# Designing a minibinder against an OmpR family response regulator

A phenylalanine in a loop is the landmark of this site on a DNA-binding response regulator of the OmpR family, from Sphingomonadales. Nearby helices present nonpolar side chains bordered by charged ones.

Target sequence: MTQTQPRLLLIDDEPALAEFLAGAATSSGFQPIIADDHEHFRRCYVEDSPELVAIDLGMPGMDGIELLRFLAEQKACQPILIISGFDRRILESAFNLGEEMGLKMVGPVSKPARLEELEMLLVQLREQLVR

Starting binder, 68 residues: SFSLEVREIAFRAFFRLYYRAKKKGIDDDDEIIEILERASEEYPEDVREYLLELIEAYREYVEERRRQ

A model of the two together, with the target as the first chain:
């Protein structure tokens, strides 16, 4: 009956990494939506109502924490995945911050992400979204 | 102990300062840590205290990588 794949809104300012994440999303049954910056991300979030959101915290010039605040202000209920090449402790602390903002946090995923691990996570999340 | 707002401000400061140093071509982790610590002095006490905790976590990460 449903013809559309669930949408994954992602933001990452490195084109090769964005393409890698989008490819993993496609392989896992999502329609990827790639945002170039904060304003584009906000528009996509409001206009496309994505079922999953992925944010790269390590984007130079783009404040990933501000995006978590935005999602909290939107009262986002969908899973929020964070990705970073930083230390696990810092990544886990940012994860906990998102949870305290009221977000449904998933992951986190450390860069470099292994394709198989990412795909397994995304498939599990997709199956949860199908009811 | 630290409010959500304080932690949020400190995280934003940490990432912005770190990537600004990287963009300037500073790749030495010890130098990056010194830059972060020096910049932390410009923040209110509660933000500075949490920011220093983040910097310490980064320092421990660097030490672990050196052992590998």
């Amino acid at each position: 009956m449903t013809q559309t794949q669930p949408r994954l809104l992602l933001i990452d300012d490195e084109p090769a990494l964005a393409e890698f994440l989008a490819g993993a999303a496609t392989s896992s049954g999502f329609q990827p939506i790639i945002a170039d910056d904060h304003e584009h991300f906000r528009r996509c979030y409001v206009e496309d109502s994505p079922e999953l959101v992925a944010i790269d915290l390590g984007m130079p010039g783009m404040d990933g924490i501000e995006l978590l605040r935005f999602l909290a202000e939107q009262k986002a209920c969908q899973p929020i995945l964070i990705i970073s090449g930083f230390d696990r402790r810092i990544l886990e602390s940012a994860f906990n911050l998102g949870e305290e903002m009221g977000l449904k946090m998933v992951g986190p995923v450390s860069k470099p992400a292994r394709l198989e691990e990412l795909e397994m996570l995304l498939v599990q999340l997709r199956e949860q979204l199908v009811r | 102990s630290f409010s959500l707002e304080v932690r949020e401000i400190a995280f934003r400061a940490f990432f912005r300062l770190y990537y600004r140093a990287k963009k300037k071509g500073i790749d030495d982790d010890d130098e990056i840590i010194e830059i972060l610590e020096r910049a932390s002095e410009e923040y209110p006490e509660d933000v500075r205290e949490y920011l220093l905790e983040l910097i310490e976590a980064y320092r421990e990460y660097v030490e672990e990588r050196r052992r590998q």

All structures and binding changes here are computed, and none has been confirmed by measurement.

The binder's first helix runs from the target's Leu97 and Glu100, past Ile65 and Ile90, to the landmark, Phe86. Its third helix meets the target around Phe86, Asp87 and Arg89. Each step modifies the best design so far and is compared with it.

## Step 1: Tyr58→His and Tyr61→Gln

Problem: Is predicted binding preserved with Tyr58→His and Tyr61→Gln?

Solution: Preserved and improved, in the prediction. In the third helix, His58 keeps the tyrosine's contact with target Phe86. Tyr61 only rested against target Asp87, whereas Gln61 also touches Phe86 and hydrogen-bonds to the backbone of Gly85 and Asp87. An amide suits exposed loop backbone, which may explain the gain, though neither substitution is tested alone. Both are kept.

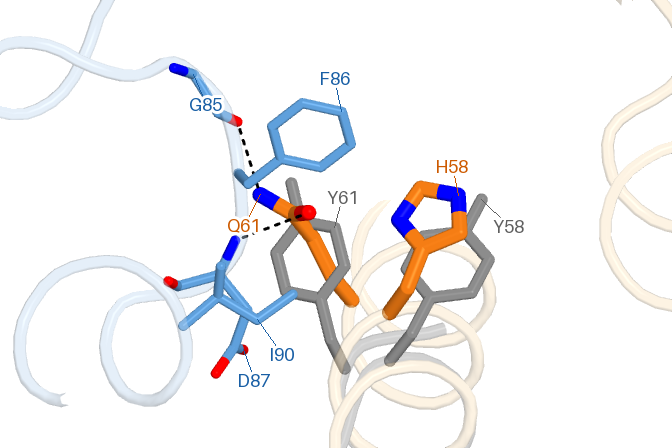
Tyr61→Gln and Tyr58→His beside target Gly85, Phe86 and Asp87, with old side chains gray, new ones orange and target residues blue. In every panel, a dashed line is a polar contact in that particular model; the discussion ignores those that don't recur across predictions.

## Step 2: Leu4→Val

Problem: What would you expect Leu4→Val to do to binding strength, if anything?

Solution: Probably nothing, as modelled. At the start of the first helix, the shorter valine still reaches target Leu97 and Glu100, suggesting some tolerance for size. Leu4 stays.

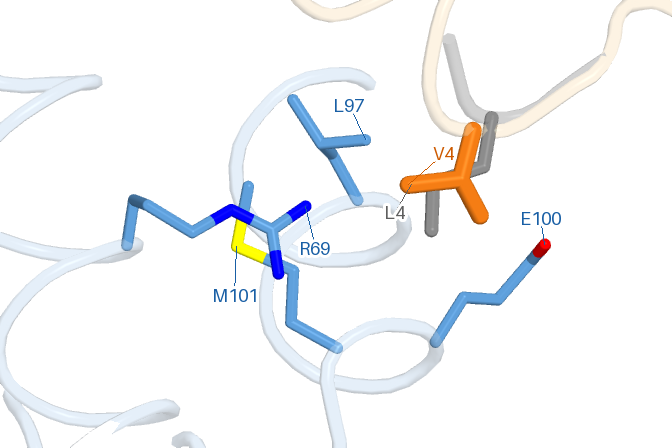
Leu4→Val near target Leu97, Glu100 and Met101.

## Step 3: Arg7→Leu

Problem: Does Arg7→Leu improve the modelled fit to the target?

Solution: No, predicted binding worsens. From the first helix, Arg7 touches target Leu97 and forms a salt bridge with Glu100. Leucine keeps only Leu97, so losing all contact with Glu100 is a plausible cost. Arg7 stays.

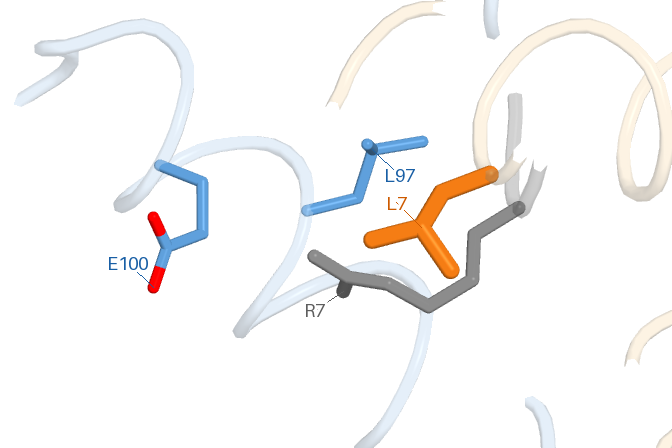
Arg7→Leu beside target Leu97 and Glu100.

## Step 4: Phe11→Arg and Glu60→Ile

Problem: Is predicted binding lost with Phe11→Arg and Glu60→Ile?

Solution: Yes, it declines sharply, and the binder cannot be placed reliably. Phe11, midway along the first helix, lay against target Ile65, Ile90, Ser93 and Ala94, a largely nonpolar patch ill suited to a charge. Isoleucine also cannot replace the salt bridge from Glu60, in the third helix, to target Arg89. Either could be responsible, and both are discarded.

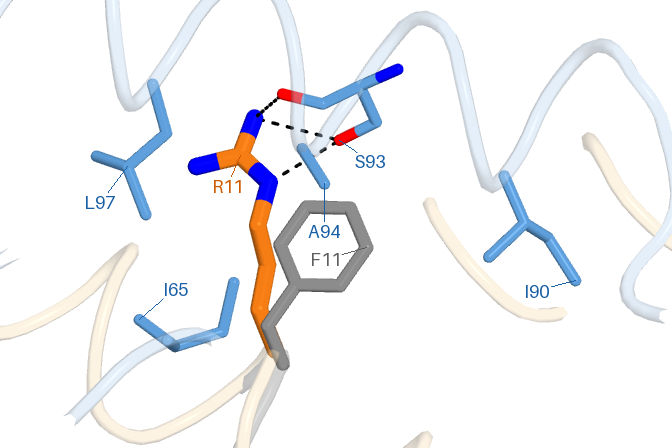
Phe11→Arg among target Ile65, Ile90, Ser93 and Ala94.

## Step 5: Phe2→Tyr and Tyr19→Arg

Problem: How does the variant with Phe2→Tyr and Tyr19→Arg stack up against the best design so far?

Solution: Ahead of it in predicted binding. Tyr19, in the first helix, hydrogen-bonded to the backbone of target Gly58 and touched Met59, Pro60 and Phe86. Arg19 shifts along the target loop, touching Met59, Pro60, Met62 and Asp63 and bonding to the Met62 backbone. A long, positive donor suits backbone carbonyls near an aspartate. Binder position 2, in a loop, makes no lasting contact either way, so Arg19 is the likelier contributor, though unproven. Both are kept.

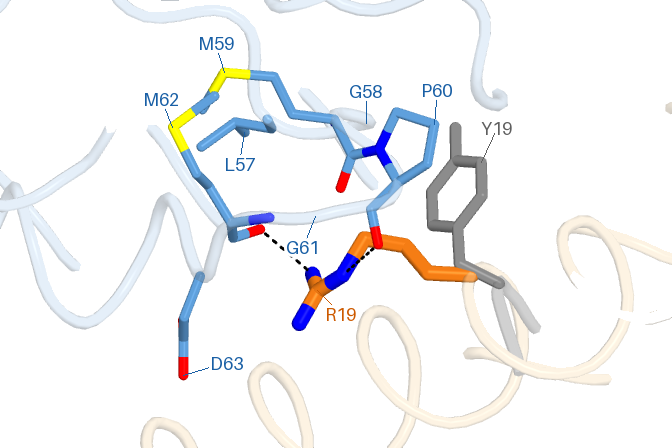
Tyr19→Arg along the target loop from Leu57 to Asp63.

## Step 6: Phe15→Pro and Leu54→Tyr

Problem: Is predicted binding preserved with Phe15→Pro and Leu54→Tyr?

Solution: No, it is greatly reduced, and no dependable complex emerges. Phe15 lay against target Leu57, Ile65 and Phe86. Proline removes that ring and tends to disrupt a helix. In the third helix, Leu54 only grazed target Ile90, and a tyrosine might crowd its surroundings. Neither is kept.

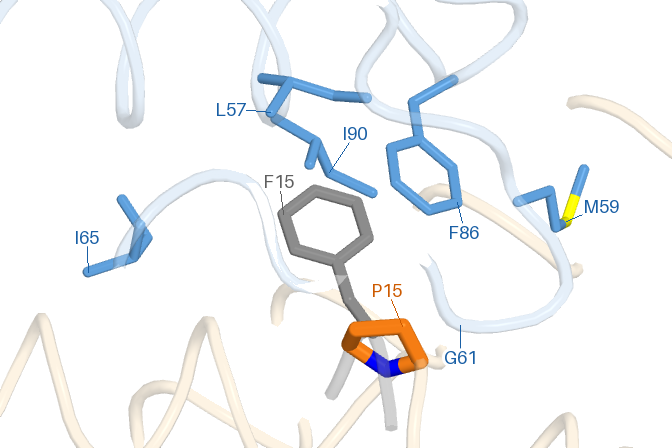
Phe15→Pro near target Leu57, Ile65 and Phe86.

## Step 7: Phe14→Trp

Problem: What effect, if any, would you expect from Phe14→Trp?

Solution: Much weaker binding is predicted. Phe14, in the first helix, touches both Phe86 and Ile90 of the target, while tryptophan keeps only Ile90. Binder His58 also loses Phe86, and Arg19 loses its backbone hydrogen bond. The larger ring seems to unseat the binder, which new contacts at binder Leu4 and Glu8 do not offset. Phe14 stays.

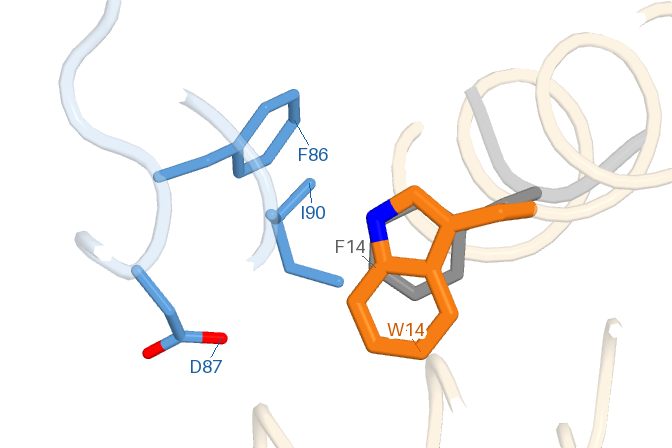
Phe14→Trp beside target Phe86, Asp87 and Ile90.

## Step 8: Phe11→Ala and Ala57→Leu

Problem: Do Phe11→Ala and Ala57→Leu improve modelled complementarity?

Solution: No, computed binding worsens. Phe11 spans target Ile65, Ser93, Ala94 and Leu97, but alanine reaches only Ile65, probably leaving the patch underfilled. In the binder's third helix, leucine at 57 retains target Arg89 and Ile90 but loses Asp87. The effects cannot be separated, and both substitutions are dropped.

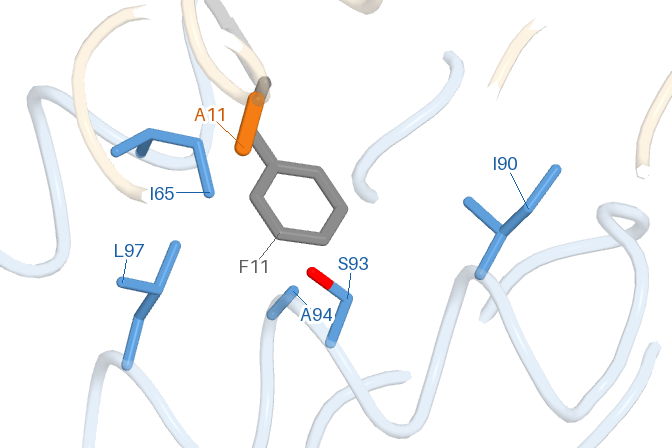
Phe11→Ala facing target Ile65, Ser93, Ala94 and Leu97.

## Step 9: Leu4→Val and Leu17→His

Problem: Is predicted binding lost with Leu4→Val and Leu17→His?

Solution: No, it is essentially preserved. This time Val4 touches target Glu100 but not Leu97, again suggesting a forgiving position. Residue 17, also in the first helix, has no persistent target contact in either form. Neither substitution is adopted.

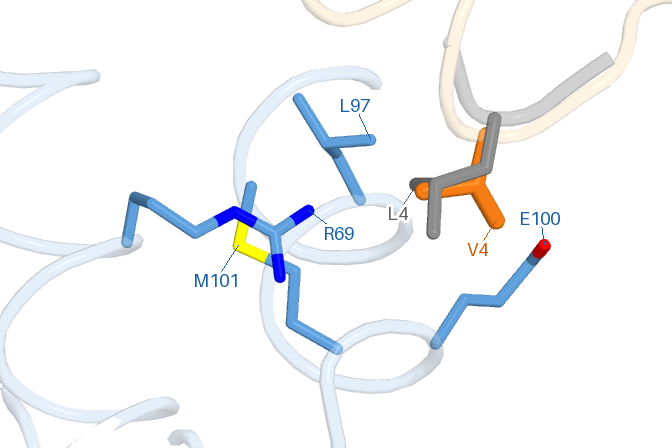
Leu4→Val near target Leu97 and Glu100.

## Step 10: Glu8→Asp and Phe14→Gly

Problem: Where does the variant with Glu8→Asp and Phe14→Gly stand against the best design so far?

Solution: Far behind in predicted binding, with its position on the target uncertain. Glu8, in the first helix, formed a salt bridge with target Arg69 and touched Leu97 and Met101. Aspartate keeps the charge with less reach. Glycine removes the ring that met target Phe86 and Ile90 and may loosen the helix. Both are dropped.

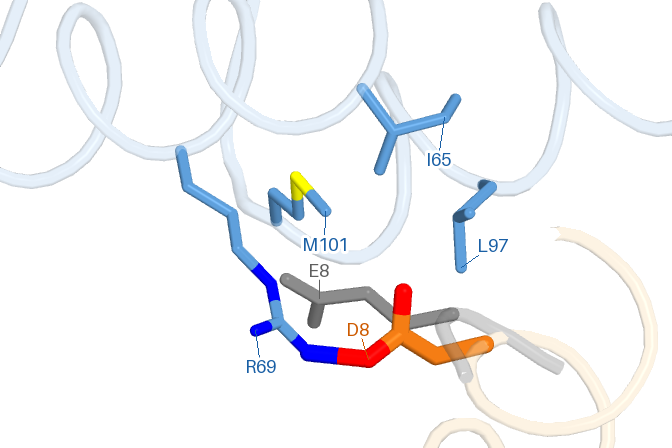
Glu8→Asp near target Arg69, Leu97 and Met101.

## Step 11: Phe11→Leu

Problem: Is predicted binding preserved in the Phe11→Leu variant?

Solution: Yes, and the prediction improves. Leucine retains the contacts with target Ile65, Ser93, Ala94 and Leu97, while binder Phe15 gains Ile90. The patch appears to want nonpolar bulk without needing a ring, and leucine may let the helix settle more comfortably. Leu11 is carried forward.

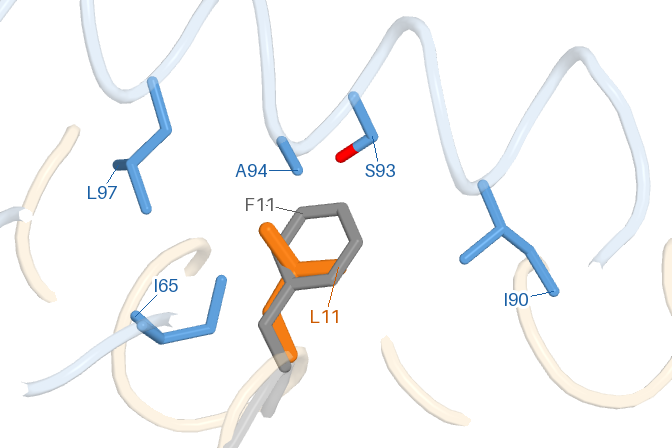
Phe11→Leu among target Ile65, Ser93, Ala94 and Leu97.

## Step 12: Arg7→Thr, Ala57→Leu and Gln61→Asn

Problem: What would you expect Arg7→Thr, Ala57→Leu and Gln61→Asn to do to binding?

Solution: Weaken it greatly, according to the prediction. Thr7 touches target Leu97 but gives up the salt bridge to Glu100. Leucine at binder position 57 trades target Asp87 for Ile90. Asn61, shorter than glutamine, loses target Phe86 and the hydrogen bonds to the Gly85 and Asp87 backbone. These losses may add up, and none of the substitutions is kept.

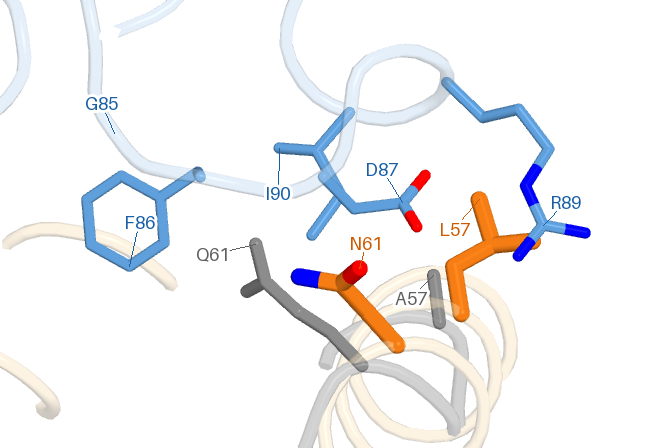
Gln61→Asn and Ala57→Leu beside target Gly85, Phe86, Asp87, Arg89 and Ile90.

## Step 13: Arg7→Met, Leu36→Met and Glu60→Asp

Problem: Do Arg7→Met, Leu36→Met and Glu60→Asp improve the modelled fit?

Solution: Yes, predicted binding improves. Met7 forms no salt bridge, yet it lies against both Leu97 and Glu100 of the target. Leucine and threonine missed Glu100, so reach may matter more here than charge. Asp60 preserves the salt bridge to target Arg89, and residue 36, in the second helix, stays clear of the target. All three are kept, with no way to apportion credit.

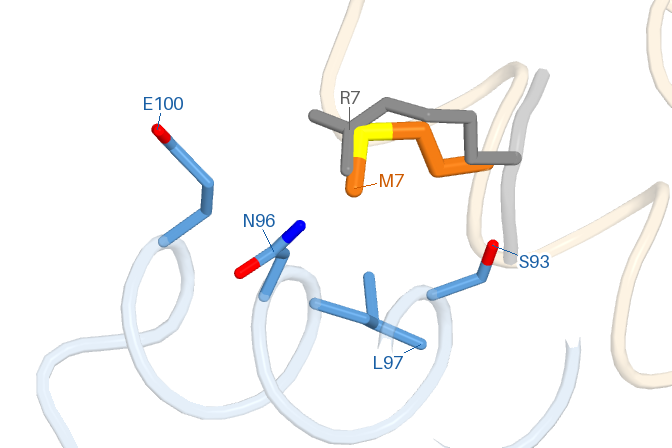
Arg7→Met beside target Leu97 and Glu100.

## Step 14: Glu8→Pro and Arg19→Asn

Problem: Is predicted binding lost with Glu8→Pro and Arg19→Asn?

Solution: Yes, it falls steeply. Pro8 keeps target Leu97 but loses Met101 and the salt bridge to Arg69, and may distort the helix. Asn19 reaches only target Pro60, giving up Gly61, Met62, Asp63 and the backbone hydrogen bond. A new salt bridge from binder Arg16 to target Asp63 apparently cannot compensate. Both substitutions are discarded.

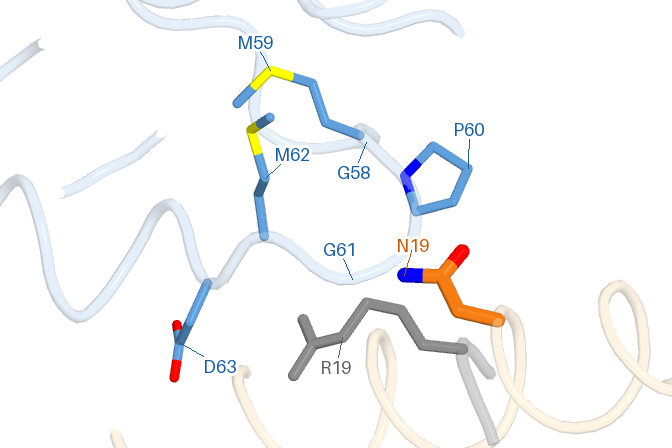
Arg19→Asn beside target Pro60, Gly61, Met62 and Asp63.

## Step 15: Phe14→Leu and Phe15→Met

Problem: How does the variant with Phe14→Leu and Phe15→Met compare with the best design so far?

Solution: Far behind it in computed binding. Leu14 keeps target Ile90 but loses Phe86. Met15 keeps target Ile65 but loses Leu57, Phe86 and Ile90. Binder Tyr18 also slips off target Phe86. Nonpolar character alone seems insufficient here, where flat rings may supply the necessary shape. Both phenylalanines stay.

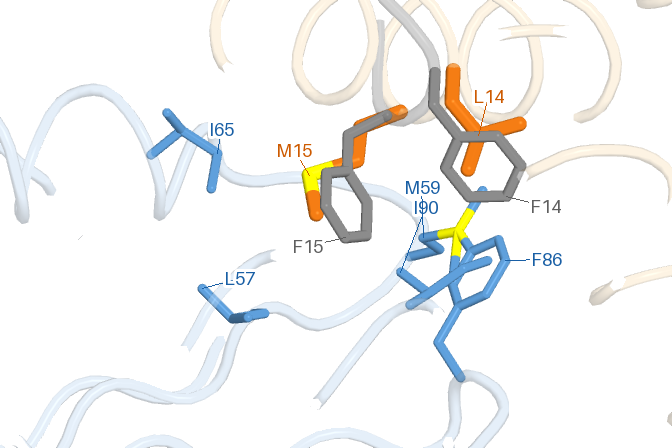
Phe15→Met and Phe14→Leu near target Leu57, Ile65, Phe86 and Ile90.

## Step 16: Glu45→Pro

Problem: Is predicted binding preserved with Glu45→Pro?

Solution: Yes, it is essentially unchanged. Neither residue makes lasting target contact. Position 45 lies at the beginning of the third helix, where proline is often tolerated. Glu45 stays.

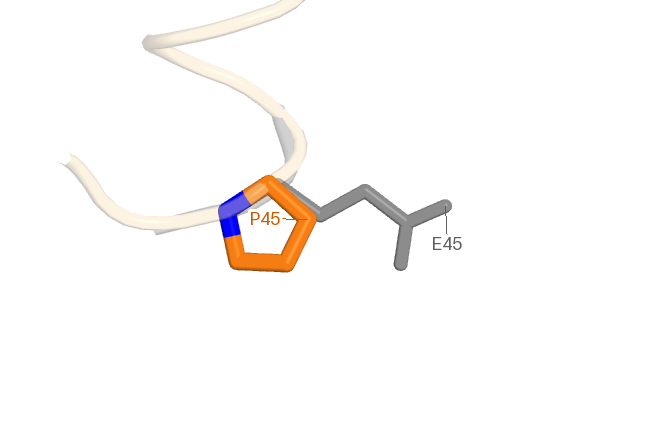
Glu45→Pro, with no target residue close enough to be drawn.

## Step 17: Leu4→Met, Leu11→Asp and Ala57→Gly

Problem: What would you expect from Leu4→Met, Leu11→Asp and Ala57→Gly?

Solution: A large drop in predicted binding. Asp11 hydrogen-bonds to target Ser93 but loses Ala94 and puts a charge between Ile65 and Leu97, probably at a high cost in shed water. Glycine at 57 loses target Ile90 and only brushes Asp87 and Arg89. Met4 exchanges target Leu97 for Met101. No single cause is isolated, and all three are dropped.

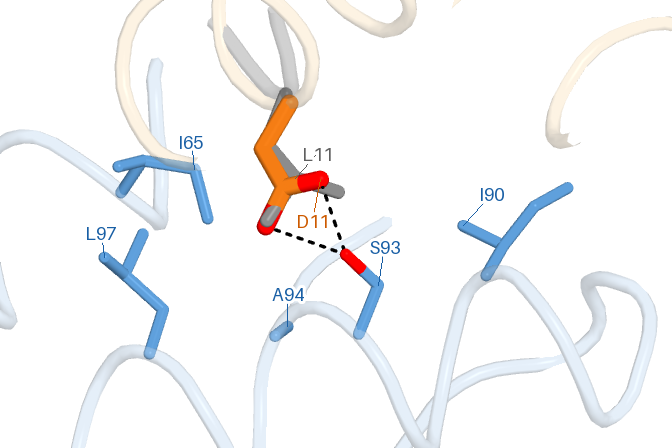
Leu11→Asp among target Ile65, Ser93, Ala94 and Leu97.

## Step 18: Glu8→Asp, Phe14→Tyr and Ala57→Val

Problem: Do Glu8→Asp, Phe14→Tyr and Ala57→Val improve modelled complementarity?

Solution: No, predicted binding is much worse. Asp8 keeps the salt bridge to target Arg69 but loses Met101, while Tyr14 and Val57 retain their predecessors' partners. These small changes hardly explain so large a drop. The binder may have shifted: its Arg12 now approaches the like-charged target Arg69, its Leu11 loses target Ala94, and its His58 loses target Phe86. None is kept.

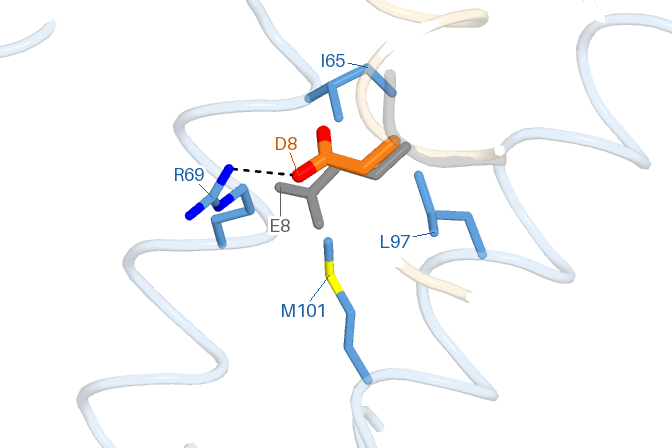
Glu8→Asp near target Arg69, Leu97 and Met101.

## What the predictions favor

The best design overall comes from step 13. It carries Phe2→Tyr, Arg7→Met, Phe11→Leu, Tyr19→Arg, Leu36→Met, Tyr58→His, Glu60→Asp and Tyr61→Gln. Its interface is modelled with confidence, and it is predicted to bind far better than the starting design.

Final sequence: SYSLEVMEIALRAFFRLYRRAKKKGIDDDDEIIEIMERASEEYPEDVREYLLELIEAHRDQVEERRRQ

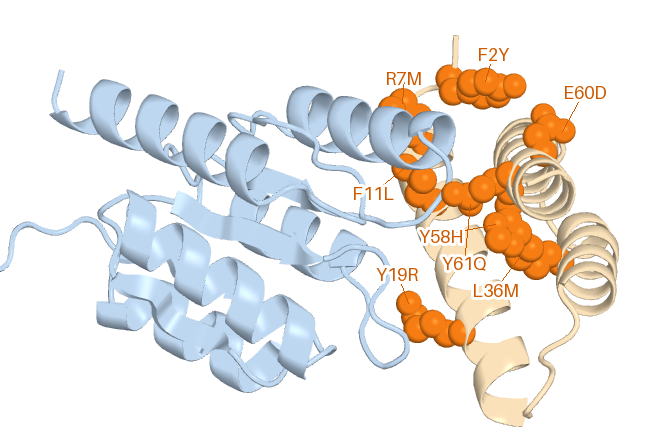
The whole final complex, with the target pale blue, the binder pale orange and side chains that differ from the start shown as orange spheres.

The predictions favor a closely fitted nonpolar center. Binder Leu11 covers target Ile65, Ser93, Ala94 and Leu97, while binder Phe14 and Phe15 meet target Phe86 and Ile90. Binder Tyr18 and His58 also flank that landmark phenylalanine.

Around the center, they favor side chains with reach: Met7 toward target Leu97 and Glu100, Arg19 toward the Met62 backbone, and Gln61 toward the Gly85 and Asp87 backbone. Acids at binder positions 8 and 60 pair with target Arg69 and Arg89, and binder Arg12 pairs with target Asp63 and Glu66. Binder position 4 accepts leucine or valine.

The predictions argue against tryptophan at binder position 14. Less conclusively, because these substitutions came in combinations, they also disfavor a charge or alanine at 11, other replacements of Phe14 or Phe15, replacement of Ala57, shorter residues at 8, 19 or 61, and proline or glycine in the helical turns that face the target.